Scientist: A leucine on one of the target's helices sits at the centre of this site, touched by both helix 1 and helix 2 of our 65-residue minibinder. The target is a Roadblock/LAMTOR2 domain-containing protein from Cryptosporangium.

Target sequence: MTARWPLGPRRTSELPGPRLGTALPKRPTRLIGKKAFGTDGGSGVEREIEADVLAEIRGLRDRVRHVAGSLVASVDGRLVAHDTHGIEPDGLAALSAAVLGLSQRLIQTVGPGNFAETVTRGTHGYVATYAAGPRAVLTVVTGEETNIGRLHLEARQVANRLALLLDAVSAAERR

Starting binder: SNLLDWLRALRRVFQGVEGEEAERRAYYFFAEFKRNNGAEDDEEVDRRFEEFMEEMREEQRRRRQ

This is the structural model for those sequences.
Amino acid sequence: MTARWPLGPRRTSELPGPRLGTALPKRPTRLIGKKAFGTDGGSGVEREIEADVLAEIRGLRDRVRHVAGSLVASVDGRLVAHDTHGIEPDGLAALSAAVLGLSQRLIQTVGPGNFAETVTRGTHGYVATYAAGPRAVLTVVTGEETNIGRLHLEARQVANRLALLLDAVSAAERR
Amino acid sequence: SNLLDWLRALRRVFQGVEGEEAERRAYYFFAEFKRNNGAEDDEEVDRRFEEFMEEMREEQRRRRQ
């Protein structure tokens, strides 16, 4: 069945990630160390990249109205970085990974492609989760007055940059 | 712009990885960027990326001196 999704391959047994011809070897280590960014000192390069990650998610609040908070979570449900106030970030990180897992199964069942994003609309706002590379997601919480189109535009751009920064942090940790 | 900001982030990958591995990662992520932004047939995006890659190759050559 040709997929109703305009962007992905129809069906594949493979998870999102590099193809053989342009393959990027996956590192066996975790995406990020044991702690969320901003909680300890790393190397100078690690600290700079971690600051860039934090700046990206904080900047999202400035560019999209009614953002209540945002975070980056690993696909394992670990909190990587956050810009939240009054929202429990560890719990939301775990829930974001669960949402990813279920959403990924839903996509695979109908056949087309890989997880890109999902939005849960509540009665008073939105919780949106975006793929941020192969091992992380960006979750954004907003009020109901948020322009959802603007949110998608900005969050996808941030998620694209986070994918690079998170890969770079992993490389820096191994040095 | 979105591309320029993205290339700034890509430079971080070259800080931790060198040579052919850095290039493989860069091209992998660039393919994803193009898909996510609908830019698969955008010659300007391709040109700016290749200019960036040449800058990174030059920087790596200087470091090996």
């Amino acid at each position: 069945m040709t997929a109703r999704w305009p962007l992905g391959p129809r069906r594949t047994s493979e998870l999102p990630g590099p193809r053989l011809g342009t393959a990027l070897p996956k590192r066996p280590t975790r995406l990020i160390g044991k702690k969320a960014f901003g909680t300890d000192g790393g190397s100078g390069v690690e600290r700079e990249i971690e600051a860039d990650v934090l700046a990206e998610i904080r900047g999202l609040r400035d560019r999209v109205r009614h953002v209540a908070g945002s975070l980056v979570a690993s696909v394992d449900g670990r909190l990587v970085a956050h810009d939240t106030h009054g929202i429990e970030p560890d719990g939301l990180a775990a829930l974001s990974a669960a949402v990813l897992g279920l959403s990924q199964r839903l996509i695979q069942t109908v056949g087309p492609g890989n997880f890109a994003e999902t939005v849960t609309r509540g009665t008073h706002g939105y919780v949106a989760t975006y793929a941020a590379g192969p091992r992380a997601v960006l979750t954004v919480v907003t009020g109901e007055e948020t322009n959802i189109g603007r949110l998608h535009l900005e969050a996808r751009q941030v998620a694209n940059r986070l994918a690079l920064l998170l890969d770079a942090v992993s490389a820096a940790e191994r040095r | 712009s979105n591309l320029l900001d993205w290339l700034r982030a890509l430079r971080r990958v070259f800080q931790g990885v060198e040579g052919e591995e850095a290039e493989r990662r860069a091209y992998y992520f660039f393919a994803e960027f193009k898909r996510n932004n609908g830019a698969e047939d955008d010659e300007e995006v391709d040109r700016r990326f290749e200019e960036f890659m040449e800058e990174m190759r030059e920087e790596q050559r200087r470091r090996r001196q």

Colleague: That leucine is L164. Every structure and effect we discuss is a prediction, with no binding measurements behind it.

Scientist: If you tried E21T with Y28L in the binder, what would you anticipate for binding?

Colleague: A steep predicted decline. Neither helix 2 residue has a steady target contact to begin with, so the contacts don't explain why this variant has no reliable placement.

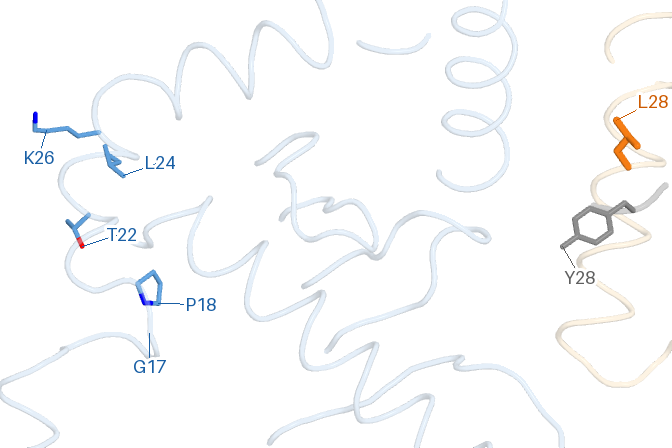
Y28L with target G17, P18, T22, L24 and K26, showing the old side chain in gray, the new in orange and the target's residues in blue. Throughout, dashed lines are the polar contacts of just the one model drawn; only those that persist from model to model count as bonds in the text.

Scientist: Does the L10G variant improve binding?

Colleague: No, a large regression is predicted. L10, in helix 1, rests against target L164, and with glycine no convincing complex forms. Removing the side chain probably costs both packing and helix stability.

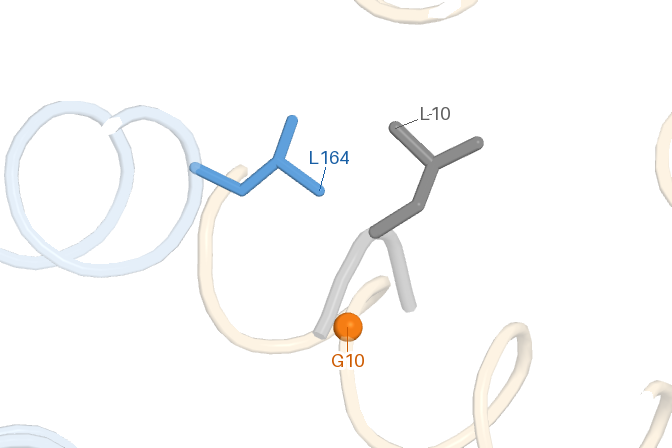
L10G, overlaid on the earlier pose, with target L164.

Scientist: Tighter or looser after F33L?

Colleague: Much looser, as modelled, with no dependable binding position. F33 in helix 2 has no steady target contact, so any role for its ring, perhaps in supporting the fold, is conjecture.

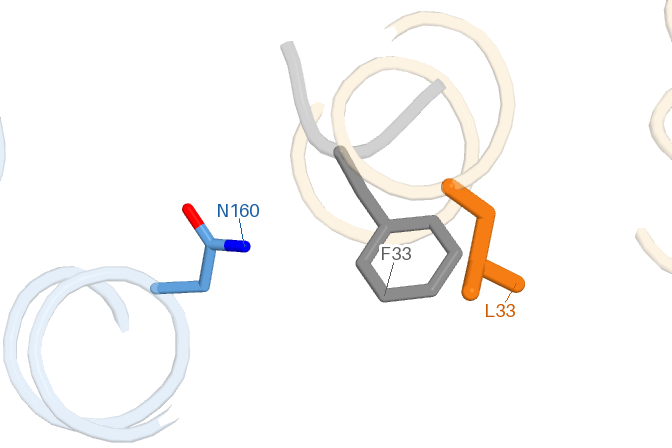
F33L, overlaid on the earlier pose, with target N160.

Scientist: Tell me whether R25A gains or loses affinity.

Colleague: It loses a great deal of predicted affinity. R25 in helix 2 forms a salt bridge with target D167. Alanine cannot pair with that charge, which may be why the docking becomes uncertain.

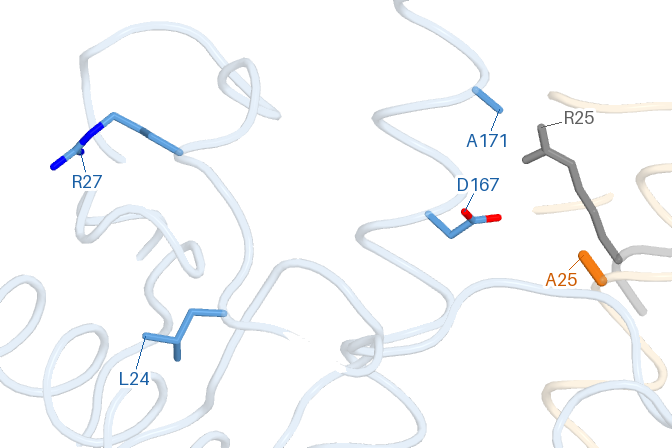
R25A with target L24, R27, D167 and A171.

Scientist: What would you anticipate from Y28E?

Colleague: A predicted improvement, making this variant the current lead. Neither tyrosine nor glutamate steadily touches the target, so the contacts leave the gain unexplained.

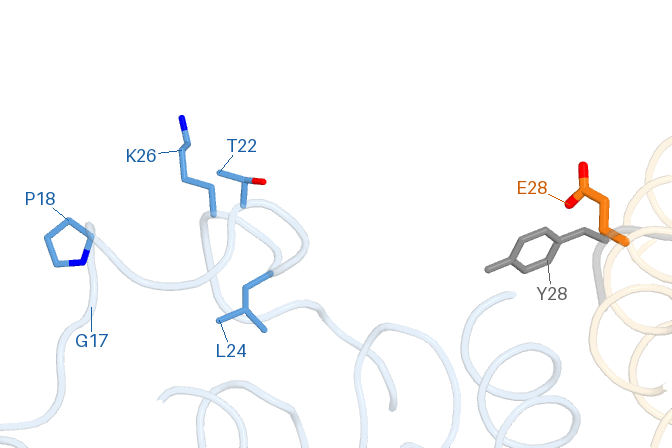
Y28E with target G17, P18, T22, L24 and K26.

Scientist: Is adding V13F an improvement?

Colleague: No, computed binding is about the same, so valine stays. In helix 1, V13 grazes target L164, D167 and A168, whereas phenylalanine packs against them. Binder W6 gains target R161 and binder F29 gains target A163, but binder A9 loses L164.

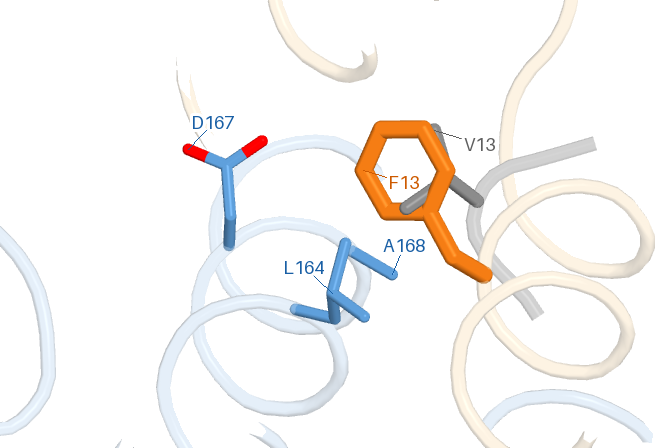
V13F with target L164, D167 and A168.

Scientist: Tighter or looser after A9D with Q15W?

Colleague: Far looser in the prediction, with no credible pose. In helix 1, A9 nestles against target R161, L164 and L165, while Q15 only brushes target V45 and R175. Burying a charge beside leucines is a plausible cause, though the mutations aren't separated.

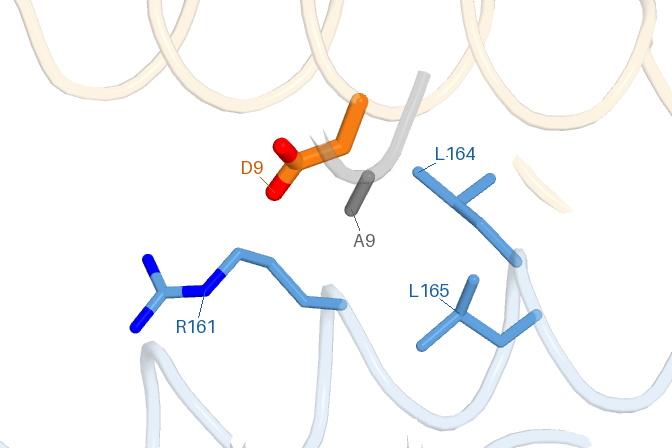
A9D with target R161, L164 and L165.

Scientist: Does N36Q gain or lose affinity?

Colleague: It is predicted to lose heavily. N36 in helix 2 hydrogen-bonds to target N160, and the variant cannot be placed reliably. Glutamine carries the same amide one carbon farther out, perhaps spoiling the geometry.

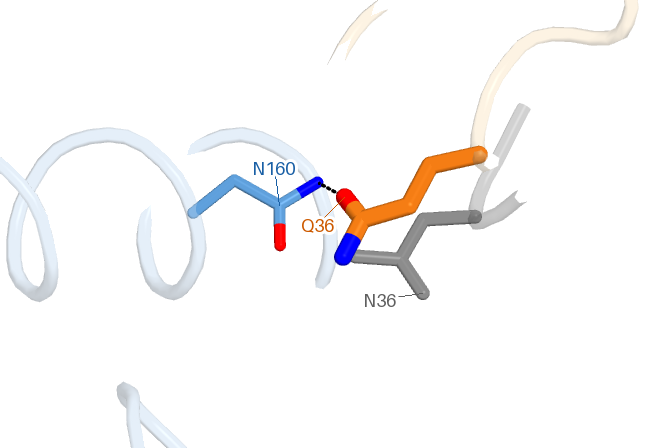
N36Q with target N160.

Scientist: What outcome would you expect for L10F?

Colleague: A sharp decline in modelled binding. Leucine's packing on target L164 gives way to an uncertain complex. Since glycine also fares badly, this position seems to need a side chain of about leucine's size and shape.

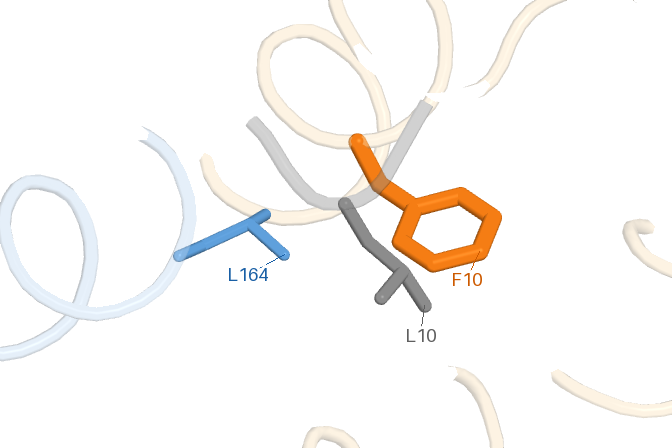
L10F with target L164.

Scientist: Does N2L with D5Y improve binding?

Colleague: No, it is a major predicted regression, without a trustworthy pose. Early in helix 1, N2 lies against target Q157 and D5 against target R161. Those polar partners may prefer small polar neighbours, but either mutation could be responsible.

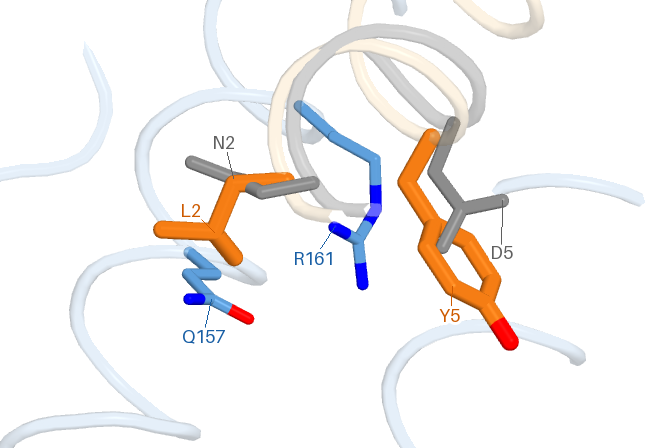
N2L and D5Y, overlaid on the earlier pose, with target Q157 and R161.

Scientist: Tighter or looser after A9S?

Colleague: Much looser, by prediction. Serine touches target R161, L164 and L165 just as alanine does, so the contacts don't account for it. Burying a hydroxyl may be costly, and serine generally favors helices less.

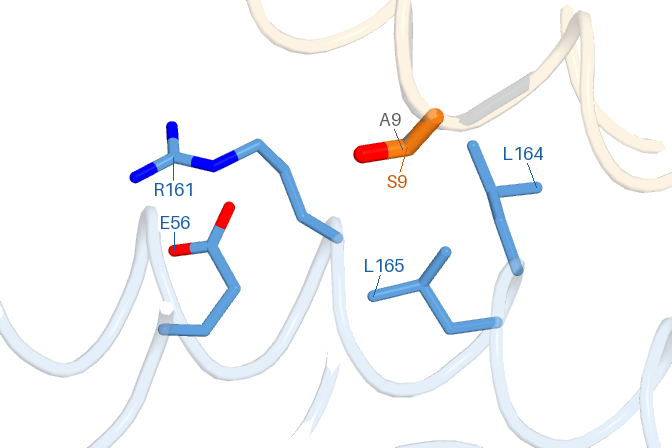
A9S with target E56, R161, L164 and L165.

Scientist: Tell me whether W6I with R12Y gains or loses affinity.

Colleague: Computed affinity falls steeply, and no clear docking emerges. In helix 1, W6 covers target L164, while R12 lies along target I49 and L165 and forms salt bridges with target E48 and D52. Losing the broad ring, the positive charge or both could explain it.

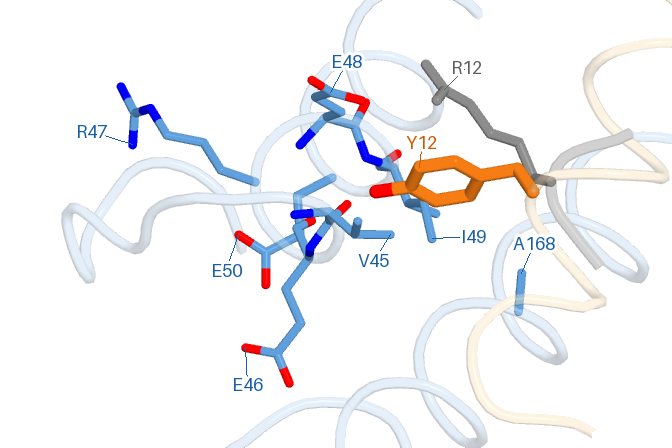
R12Y, overlaid on the earlier pose, with target residues including V45, E48, I49 and A168.

Scientist: If you tried F29H with N36L, what would you anticipate?

Colleague: A large predicted improvement, and both join Y28E in the current lead. In helix 2, H29 keeps phenylalanine's contact with target L164 and hydrogen-bonds to target D167, where F29 only packed. L36 trades the hydrogen bond to target N160 for packing along target R156, Q157 and N160, plausibly on their carbon-rich stems. Binder W6 and N37 also gain hydrogen bonds, to N160 and Q157 respectively. Neither mutation can take the credit alone.

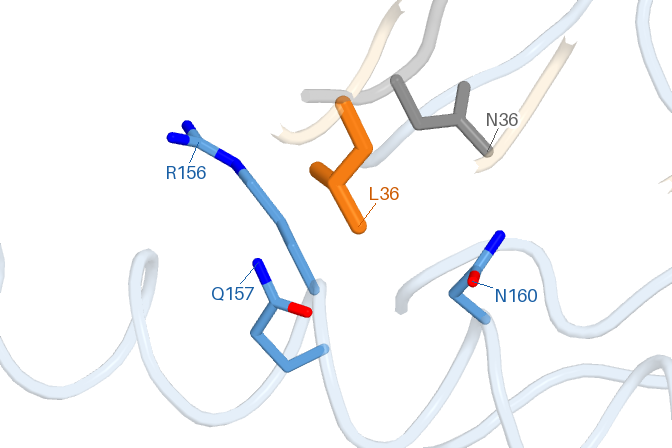
N36L with target R156, Q157 and N160.

Scientist: Does A9F with V17F represent an improvement?

Colleague: No, modelled binding regresses badly. F9 adds target D52 and E56 to alanine's contacts, and F17, in the binder's loop, adds target D167 to valine's contact with target A171. Binder H29 packs more widely too, but binder N2, D5 and R12 lose target Q157, R161 and L165 respectively. The added bulk may pry helix 1 away.

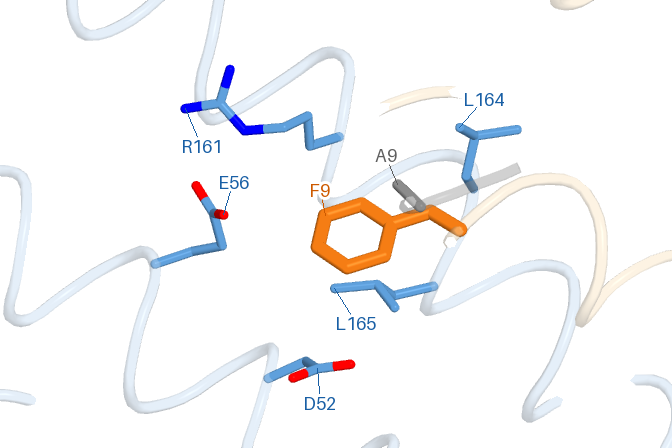
A9F with target D52, E56, R161, L164 and L165.

Scientist: Tighter or looser with V13F on the current lead?

Colleague: Tighter, as predicted, and it is carried forward. Valine packs only against target L164, while the ring also reaches target D167 and A168. The binder shifts, bringing its H29 onto target A163 and its R25 near the like-charged target R135. V13F is neutral without F29H and N36L, so its benefit appears to depend on that background.

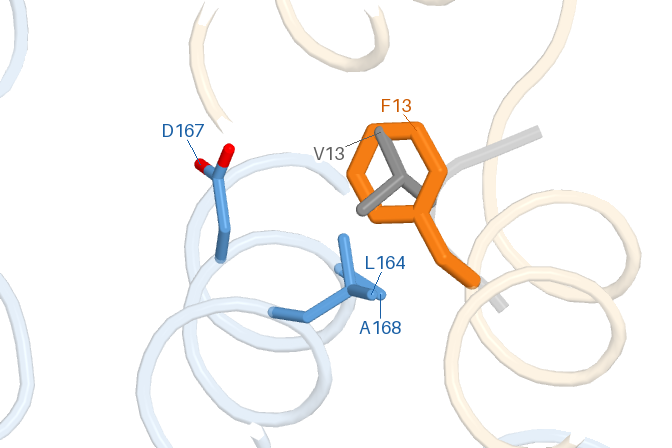
V13F with target L164, D167 and A168.

Scientist: Does R12N gain or lose affinity?

Colleague: A large loss is expected. Asparagine hydrogen-bonds to target D52 but gives up arginine's salt bridges to target E48 and D52 and its packing along target I49 and L165. Binder H29 also loses target A163. Charge and reach both seem to matter.

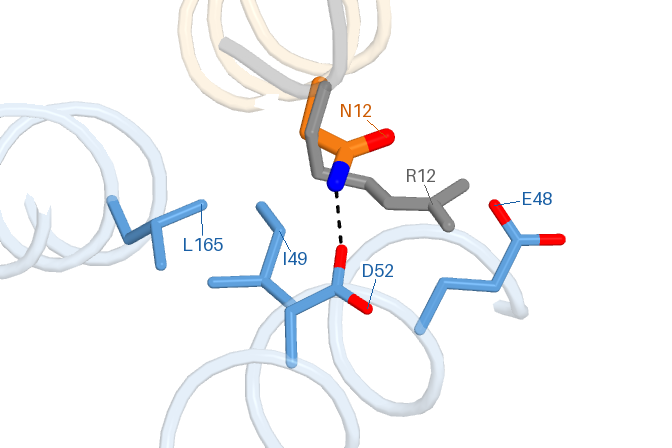
R12N with target E48, I49, D52 and L165.

Scientist: What would you anticipate from F33Y?

Colleague: Essentially no predicted change, so the current lead stands. Phenylalanine skims target Q157 and N160; tyrosine skims only N160, in a shifted pose. Given the result with leucine, an aromatic ring may be what counts.

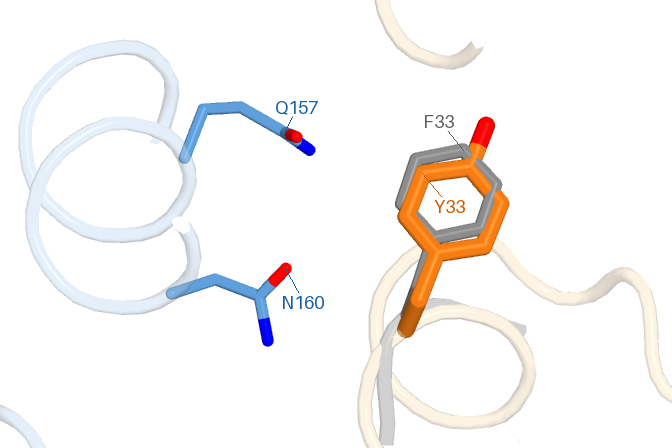
F33Y with target Q157 and N160.

Scientist: Does E32H with N37T improve binding?

Colleague: No, the prediction is a large regression. In helix 2, position 32 grazes target N160 either way, but threonine lacks N37's hydrogen bond to target Q157. The binder moves, its V17 gaining target A168 and its R12 losing target I49. The missing bond may contribute, though neither mutation is isolated.

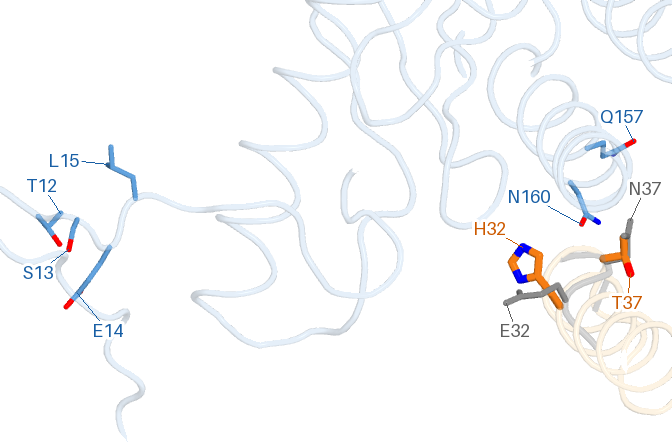
E32H and N37T with target T12, S13, E14, L15, Q157 and N160.

Scientist: Which variant is best overall?

Colleague: The one combining V13F, Y28E, F29H and N36L. It is predicted to bind far better than the start, with a confidently modelled interface.

Its sequence: SNLLDWLRALRRFFQGVEGEEAERRAYEHFAEFKRLNGAEDDEEVDRRFEEFMEEMREEQRRRRQ

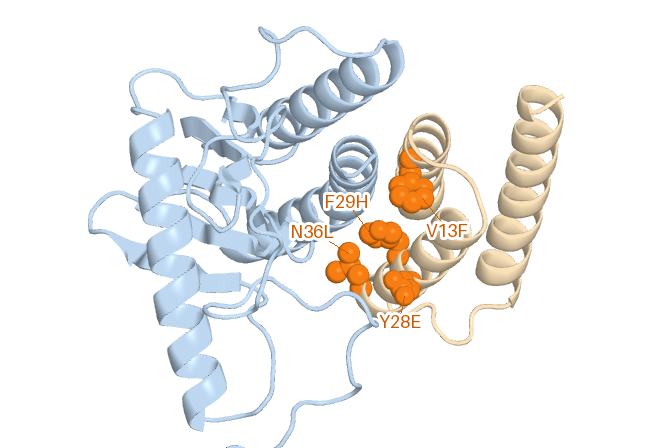
The whole final complex, with the target pale blue, the binder pale orange and side chains that differ from the start as orange spheres.

Scientist: So what does this target want from a binder?

Colleague: The predictions favor a fitted nonpolar surface over target L164 and L165, made of binder W6, a small alanine at 9, leucine at 10 and, in a suitable background, phenylalanine at 13. Around it they favor arginines, binder R12 facing target E48 and D52, and binder R25 facing target D167. On helix 2 they prefer a hydrogen-bonding H29 together with a nonpolar L36, plus glutamate at 28 and an aromatic ring at 33, although those two make little or no contact.

They argue against polarity at binder position 9, resizing 10, glutamine at 36 and removing either arginine. Less certainly, because the evidence comes from paired mutations, they favor keeping position 9 small and retaining the binder's polar N2, D5 and N37 beside target Q157 and R161.